# Mutations in a minibinder against a DUF7831 domain-containing protein

The binder covers a surface of a DUF7831 domain-containing protein formed by the first strand, the loop and helix that follow it, and a few residues from later in the chain.

Target sequence: MTVIYQKFIFRSDLQANPEIKYLFGDNLVRTGYGGQAKEMRDEPNAIGVATKRTPSNRPGEFFSDDDFEANCAVIDNDLKVAFEHRRKGGILVIPADGLGTGLSELPQRAPRTNAYLVERLEELALMAPEHII

The 88-residue minibinder pairs its strand 7 with that target strand and lays its strand 4 near the helix.

Starting sequence: DEDEVEVEYGYAIFPFDGKAFLIVRVNGGIKIIPAPSMEEARRKIEKFEEAGLVEPLKIVSVERSPDRRTVTVEFEVDGRYFSITIRK

Predicted starting complex, target first:
Amino acid sequence: MTVIYQKFIFRSDLQANPEIKYLFGDNLVRTGYGGQAKEMRDEPNAIGVATKRTPSNRPGEFFSDDDFEANCAVIDNDLKVAFEHRRKGGILVIPADGLGTGLSELPQRAPRTNAYLVERLEELALMAPEHII
Amino acid sequence: DEDEVEVEYGYAIFPFDGKAFLIVRVNGGIKIIPAPSMEEARRKIEKFEEAGLVEPLKIVSVERSPDRRTVTVEFEVDGRYFSITIRK
Repeated sequence: MTVIYQKFIFRSDLQANPEIKYLFGDNLVRTGYGGQAKEMRDEPNAIGVATKRTPSNRPGEFFSDDDFEANCAVIDNDLKVAFEHRRKGGILVIPADGLGTGLSELPQRAPRTNAYLVERLEELALMAPEHII
Repeated sequence: DEDEVEVEYGYAIFPFDGKAFLIVRVNGGIKIIPAPSMEEARRKIEKFEEAGLVEPLKIVSVERSPDRRTVTVEFEVDGRYFSITIRK
């Protein structure tokens, strides 16, 4: 069962692989075309996973661990489609640099939230499609 | 040989995780096609070639990790390097 890590993902890649789902780092407003969203937002097989509050870089627009429980709940909700796709045996593409590692600065600004996200991505990668518990 | 890799200008076919994978550039994108066998992957690429759909893609390398849990394809498009890593 297949998870793929891809370095440099382009919109044409998503269009060439409509049966494959692609993760990208997103924000809670679900707008903007910075970072990974540049190539992936609006594609039907793209899955946005929030790692930032807004596309702005002003203070307070980033995730922080002051909101750890809420951050994890949003990440879980955003990942529901990815887990369902994997349970059906679908191929999932994860950016090789991970999520939230660019403009969101998640490892630096919210290290506990980042660790939670990394663990959930690892669960997706280790998931066996022949059974769902 | 399960480690056999077929690399041509425009695509790569390799065995991994009990199946085969075809990597080919089509419509400007990198298409990733699992197949049940190398033979089926070869048939698929033949159909893409017959239809004139295969675009220039330089496969730089296809390398398996030492633990054989991953395979990485490095490729070049328009002088820029990209990669795909498949994990079982």

All structures and outcomes here are computed, and none has been checked by experiment. Each mutant is made from, and compared with, the running best.

## Mutant 1

Problem: True or false: aspartate in place of binder Ser83, on strand 7, boosts predicted affinity.

Solution: False; predicted affinity stays about level. Serine shares a backbone hydrogen bond with target Lys7, whereas aspartate only grazes Gln6 and Lys7. Binder Ile84 also loses contact with target Ile4. Serine stays.

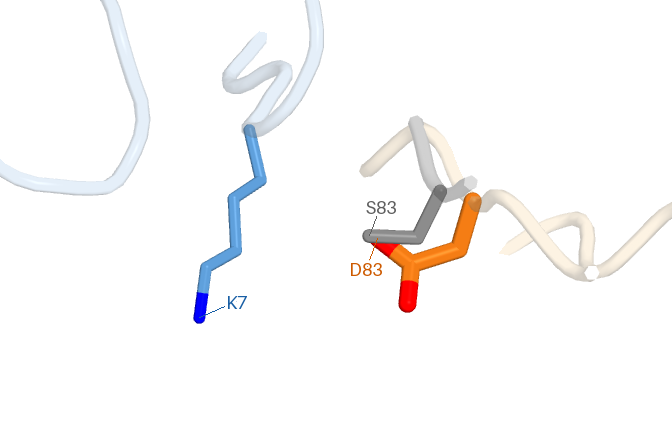
Aspartate in place of Ser83 near target Lys7, with the old side chain gray, the new one orange and target residues blue. Each close-up shows one of several predicted models, with close polar atoms joined by dashes; the text counts only contacts that most of the models share.

## Mutant 2

Problem: Would glutamate in place of binder Val5, in a loop, disrupt predicted binding?

Solution: Yes, modelled binding weakens. Neither residue touches the target steadily. Binder Ile84 leaves target Ile4, but that happens harmlessly in mutant 1, so the contacts do not explain the decline.

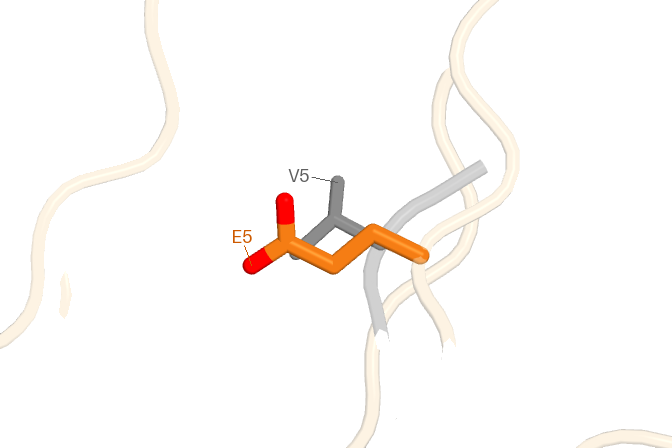
Glutamate in place of Val5, with no target residue near enough to draw.

## Mutant 3

Problem: Classify asparagine in place of binder Ile30, on strand 4, as predicted to enhance, reduce or preserve affinity.

Solution: It reduces predicted affinity. Both residues hydrogen-bond through their backbone to target Asp13 and Asn17. The unchanged contacts offer no explanation, though asparagine generally suits strands less well than isoleucine.

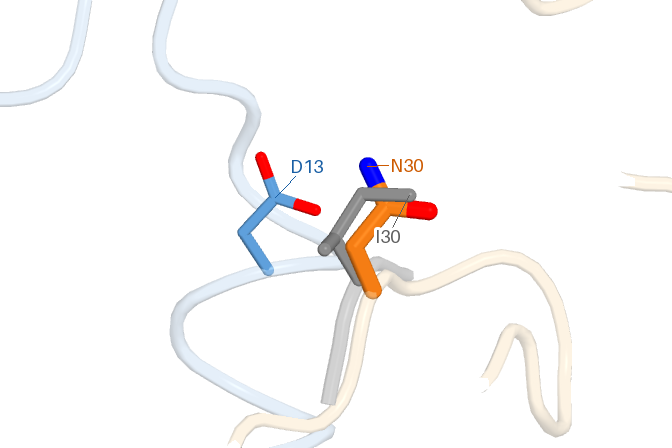
Asparagine in place of Ile30, near target Asp13.

## Mutant 4

Problem: Does leucine in place of binder Ile86, on strand 7, leave predicted affinity unchanged?

Solution: No, predicted affinity actually increases. Isoleucine rests against target Ile4, while leucine, branching farther from the backbone, also reaches Thr2. Binder Phe16 now meets Thr2 too, and binder Asp17 touches target Met1 and hydrogen-bonds to the Thr2 backbone.

These gains apparently outweigh the loss of binder Ser83's bond to target Lys7 and of packing by binder Ile84 and Arg87 against target Ile4 and Ala125, respectively. This mutant becomes the running best.

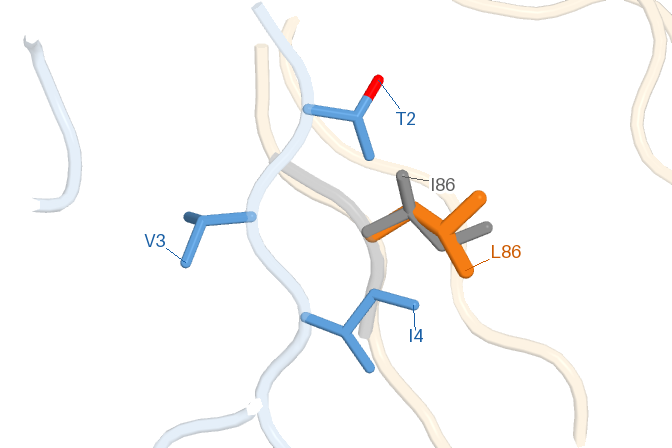
Leucine in place of Ile86, beside target Thr2, Val3 and Ile4.

## Mutant 5

Problem: Is the binder expected to keep, gain or lose binding with arginine in place of Phe21, on strand 3?

Solution: It is expected to lose much of its binding. Phenylalanine lies against target Thr2, and with arginine the binder cannot be placed reliably. A flexible, charged chain may substitute poorly for the ring's packing.

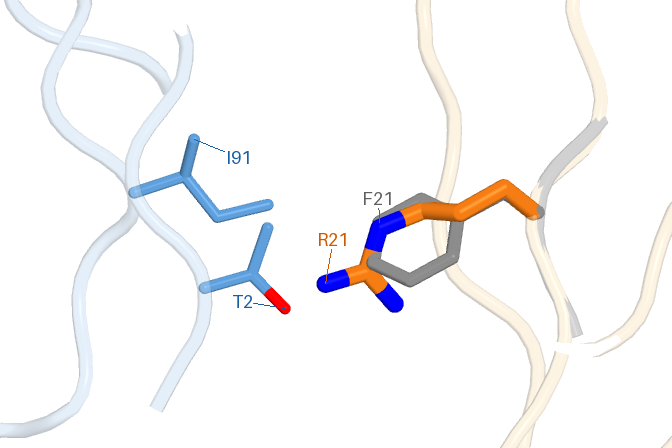
Arginine in place of Phe21, near target Thr2 and Ile91.

## Mutant 6

Problem: True or false: glutamine in place of binder Lys31, on strand 4, raises predicted affinity.

Solution: False; predicted affinity falls sharply. Lysine presses against target Ala16 and hydrogen-bonds to its backbone. The mutant's placement is uncertain, but shorter, uncharged glutamine may fail to reproduce that hold on the helix end.

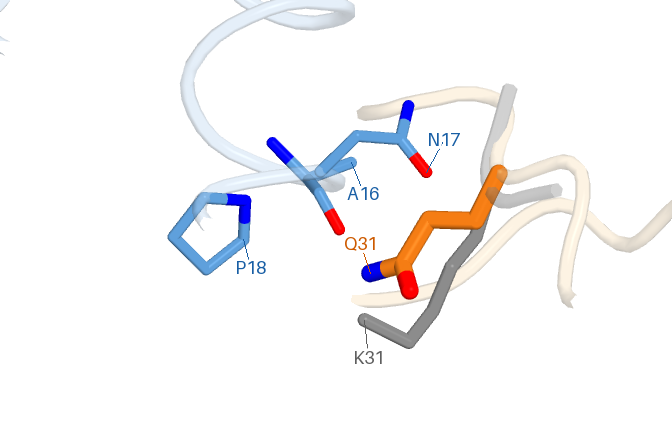
Glutamine in place of Lys31, near target Ala16, Asn17 and Pro18.

## Mutant 7

Problem: Would glutamine in place of binder Asn27, in a loop, disrupt predicted binding?

Solution: No, modelled binding looks undisturbed. Both amides merely brush target Ser12, so the extra length seems to matter little. The running best keeps asparagine.

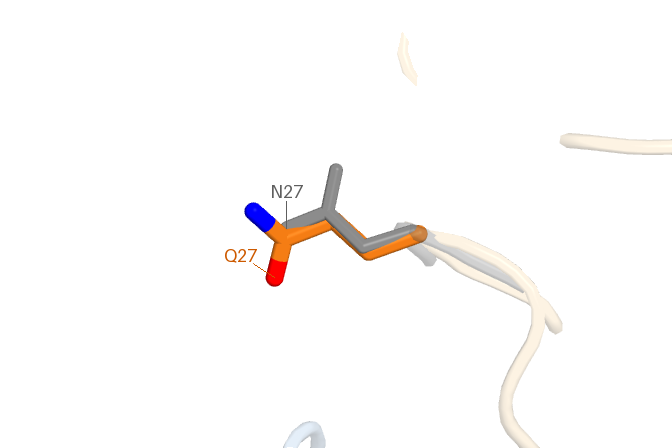
Glutamine in place of Asn27, with no target residue near enough to draw.

## Mutant 8

Problem: Classify lysine in place of binder Ile84, on strand 7, as affinity-enhancing, affinity-reducing or neutral in the prediction.

Solution: It is predicted to be strongly affinity-reducing. Isoleucine sits against target Gln6, while the lysine mutant has no dependable bound arrangement. A charge may be hard to accommodate where the strands pair.

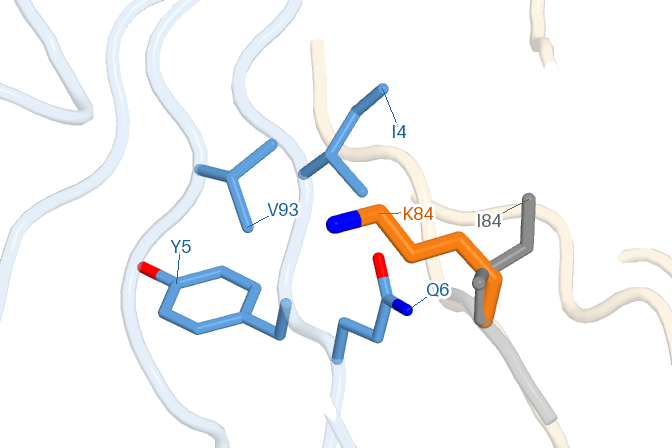
Lysine in place of Ile84, near target Ile4, Tyr5, Gln6 and Val93.

## Mutant 9

Problem: Does asparagine in place of binder Lys31 leave predicted affinity intact?

Solution: No, predicted affinity drops steeply. Asparagine only skims target Ala16 and Asn17, losing lysine's hydrogen bond and packing. As with glutamine, missing reach or charge could be responsible.

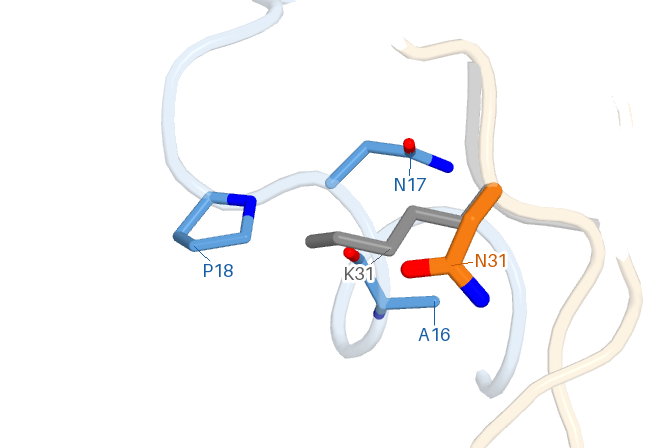
Asparagine in place of Lys31, near target Ala16, Asn17 and Pro18.

## Mutant 10

Problem: With leucine in place of Ile32, on strand 4, is the binder expected to keep, gain or lose binding?

Solution: A large loss is expected. Leucine retains the contact with target Ile4 and the backbone bond to Asn17, and even adds Ile20. The contacts do not account for the loss; isoleucine's branching near the backbone may support the strand better.

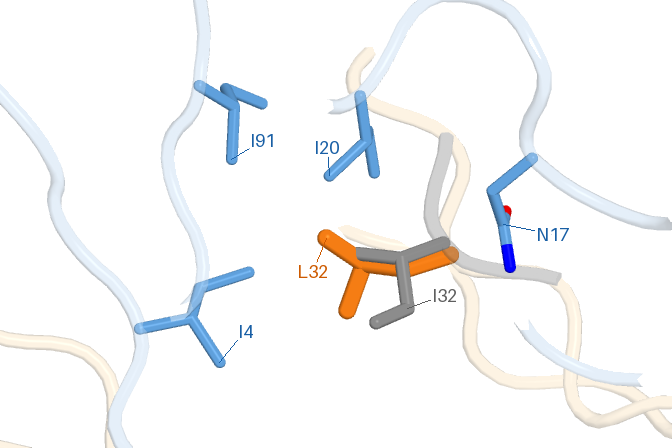
Leucine in place of Ile32, among target Ile4, Asn17, Ile20 and Ile91.

## Mutant 11

Problem: True or false: valine in place of binder Ile30 boosts predicted affinity.

Solution: False; predicted affinity goes far down. The backbone bond to target Asn17 survives but the one to Asp13 disappears, although binder Ser83 regains its bond to target Lys7. Since valine suits strands well, isoleucine's larger hydrophobic bulk may be what both it and asparagine lack.

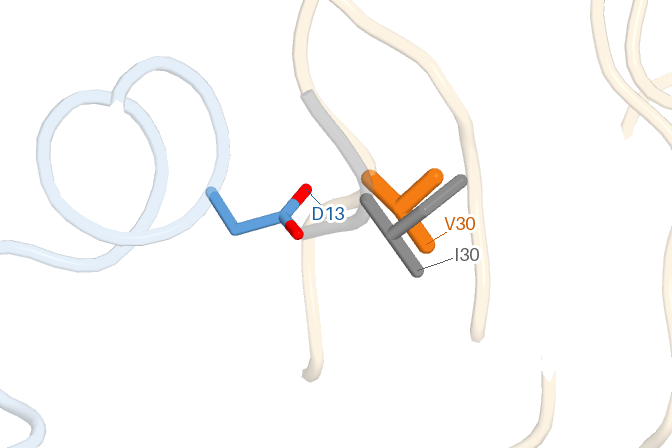
Valine in place of Ile30, near target Asp13.

## Mutant 12

Problem: Would tyrosine in place of binder Lys31 disrupt predicted binding?

Solution: Yes, modelled binding is severely disrupted, and no trustworthy complex emerges. Size alone seems unable to replace lysine's hold on target Ala16. A slender, positive chain plausibly suits the exposed carbonyls at a helix end.

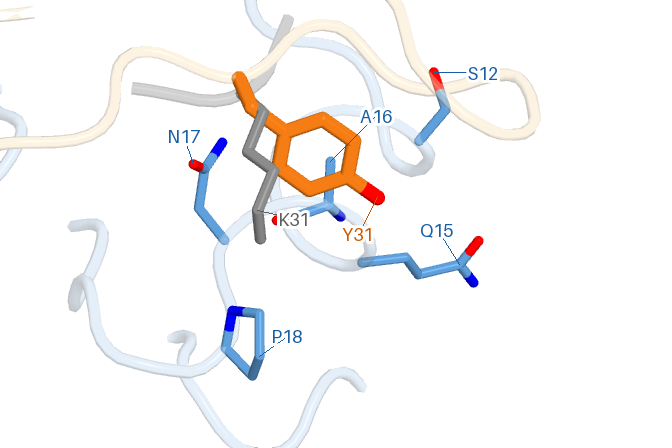
Tyrosine in place of Lys31, near target Ser12, Gln15, Ala16, Asn17 and Pro18.

## Mutant 13

Problem: Classify arginine in place of binder Pro34, on strand 4, as predicted to enhance, reduce or preserve affinity.

Solution: It enhances predicted affinity. Arginine keeps proline's packing against target Ile91 and adds a hydrogen bond to the backbone of target Gly89. Its long stem and polar tip probably allow both at once. Arg34 joins Leu86 in the running best.

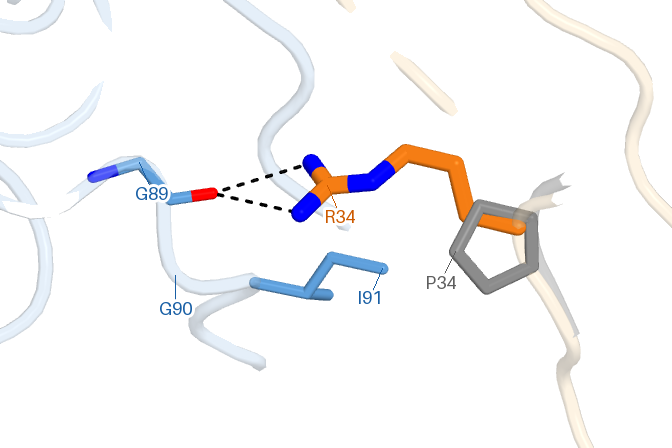
Arginine in place of Pro34, beside target Gly89, Gly90 and Ile91.

## Mutant 14

Problem: With Arg34 present, does arginine in place of binder Phe21 leave predicted affinity intact?

Solution: No, predicted affinity again drops heavily. The ring that meets target Thr2 is gone and the binder's position becomes uncertain, suggesting that this packing matters in both backgrounds.

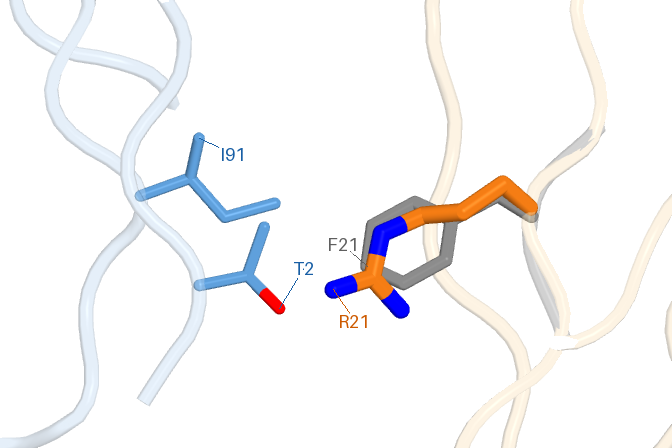
Arginine in place of Phe21, shown with target Thr2 and Ile91.

## Mutant 15

Problem: Is the binder expected to keep, gain or lose binding with isoleucine back in place of Leu86?

Solution: It is expected to lose a great deal. Isoleucine touches target Ile4 but not Thr2, and binder Phe16 and Asp17 lose their packing and hydrogen bonds with Thr2. Binder Arg34 now bonds to Thr2 and Arg87 meets target Ala125, evidently without compensating.

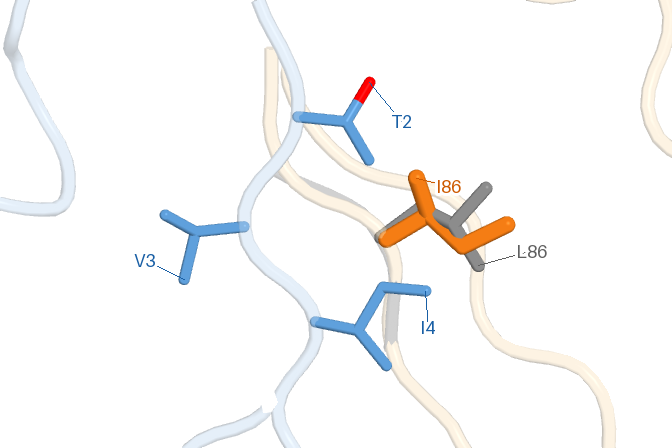
Isoleucine in place of Leu86, beside target Thr2, Val3 and Ile4.

## Mutant 16

Problem: True or false: asparagine in place of binder Asp17, in a loop, raises predicted affinity.

Solution: False; predicted affinity falls greatly. Aspartate touches target Met1 and hydrogen-bonds to both the backbone and side chain of Thr2. Asparagine makes no lasting contact, and the binder shifts. The site probably favors a carboxylate's two acceptor oxygens.

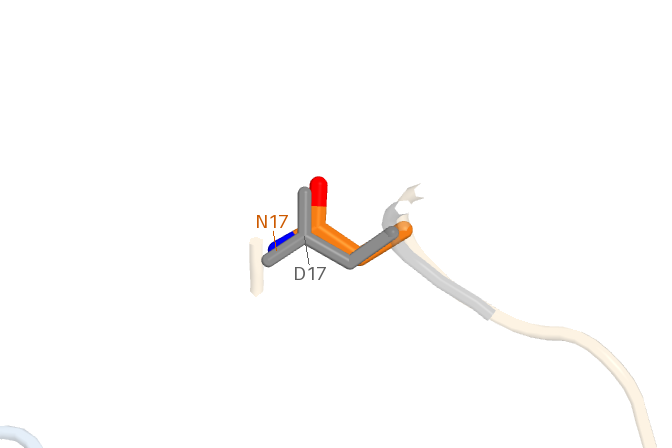
Asparagine in place of Asp17, with no target residue near enough to draw.

## Mutant 17

Problem: Would asparagine in place of binder Phe82, on strand 7, disrupt predicted binding?

Solution: No, it enhances modelled binding. Phenylalanine lies against target Phe8 and Phe10. Asparagine gives up Phe10 but still touches Phe8 and hydrogen-bonds to its backbone, while binder Ile32 gains contact with target Ile20. The new bond may outweigh the lost aromatic packing. Asn82 is carried forward.

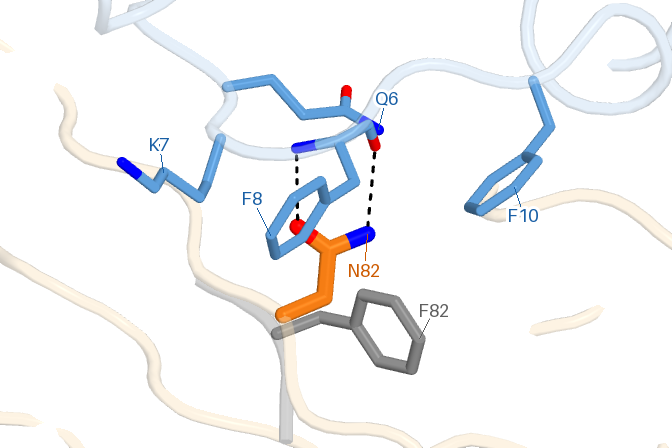
Asparagine in place of Phe82, near target Gln6, Lys7, Phe8 and Phe10.

## What the target wants

The overall best design combines Leu86, Arg34 and Asn82, and is predicted to bind far better than the start.

Final sequence: DEDEVEVEYGYAIFPFDGKAFLIVRVNGGIKIIRAPSMEEARRKIEKFEEAGLVEPLKIVSVERSPDRRTVTVEFEVDGRYNSITLRK

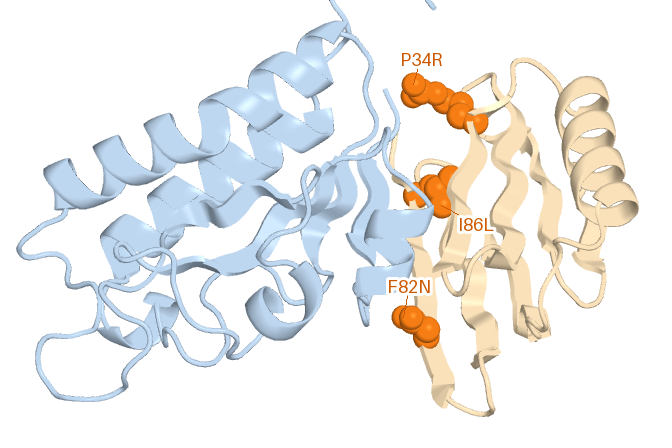
The final complex, with the target pale blue, the binder pale orange and side chains that differ from the start as orange spheres.

The predictions favor strand pairing through the backbones of binder Ser83, Thr85 and Arg87 with target Lys7, Tyr5 and Val3, with Arg87 also forming a salt bridge to target Glu122. Along that binder strand, they prefer a small hydrogen-bonding amide at 82, hydrophobic isoleucine at 84 and leucine at 86. Around target Thr2, they favor packing from binder Leu86, Phe16 and Phe21, together with the carboxylate of Asp17.

On binder strand 4, the predictions favor isoleucine at 30 and 32, and long, positive side chains that reach the target backbone: Lys31 to Ala16 and Arg34 to Gly89.

They disfavor positive charge at binder positions 21 and 84, glutamate at 5, asparagine at 30, and amides or tyrosine at 31. Even close substitutes, namely asparagine at 17, valine at 30, leucine at 32 and isoleucine at 86, carry large predicted costs.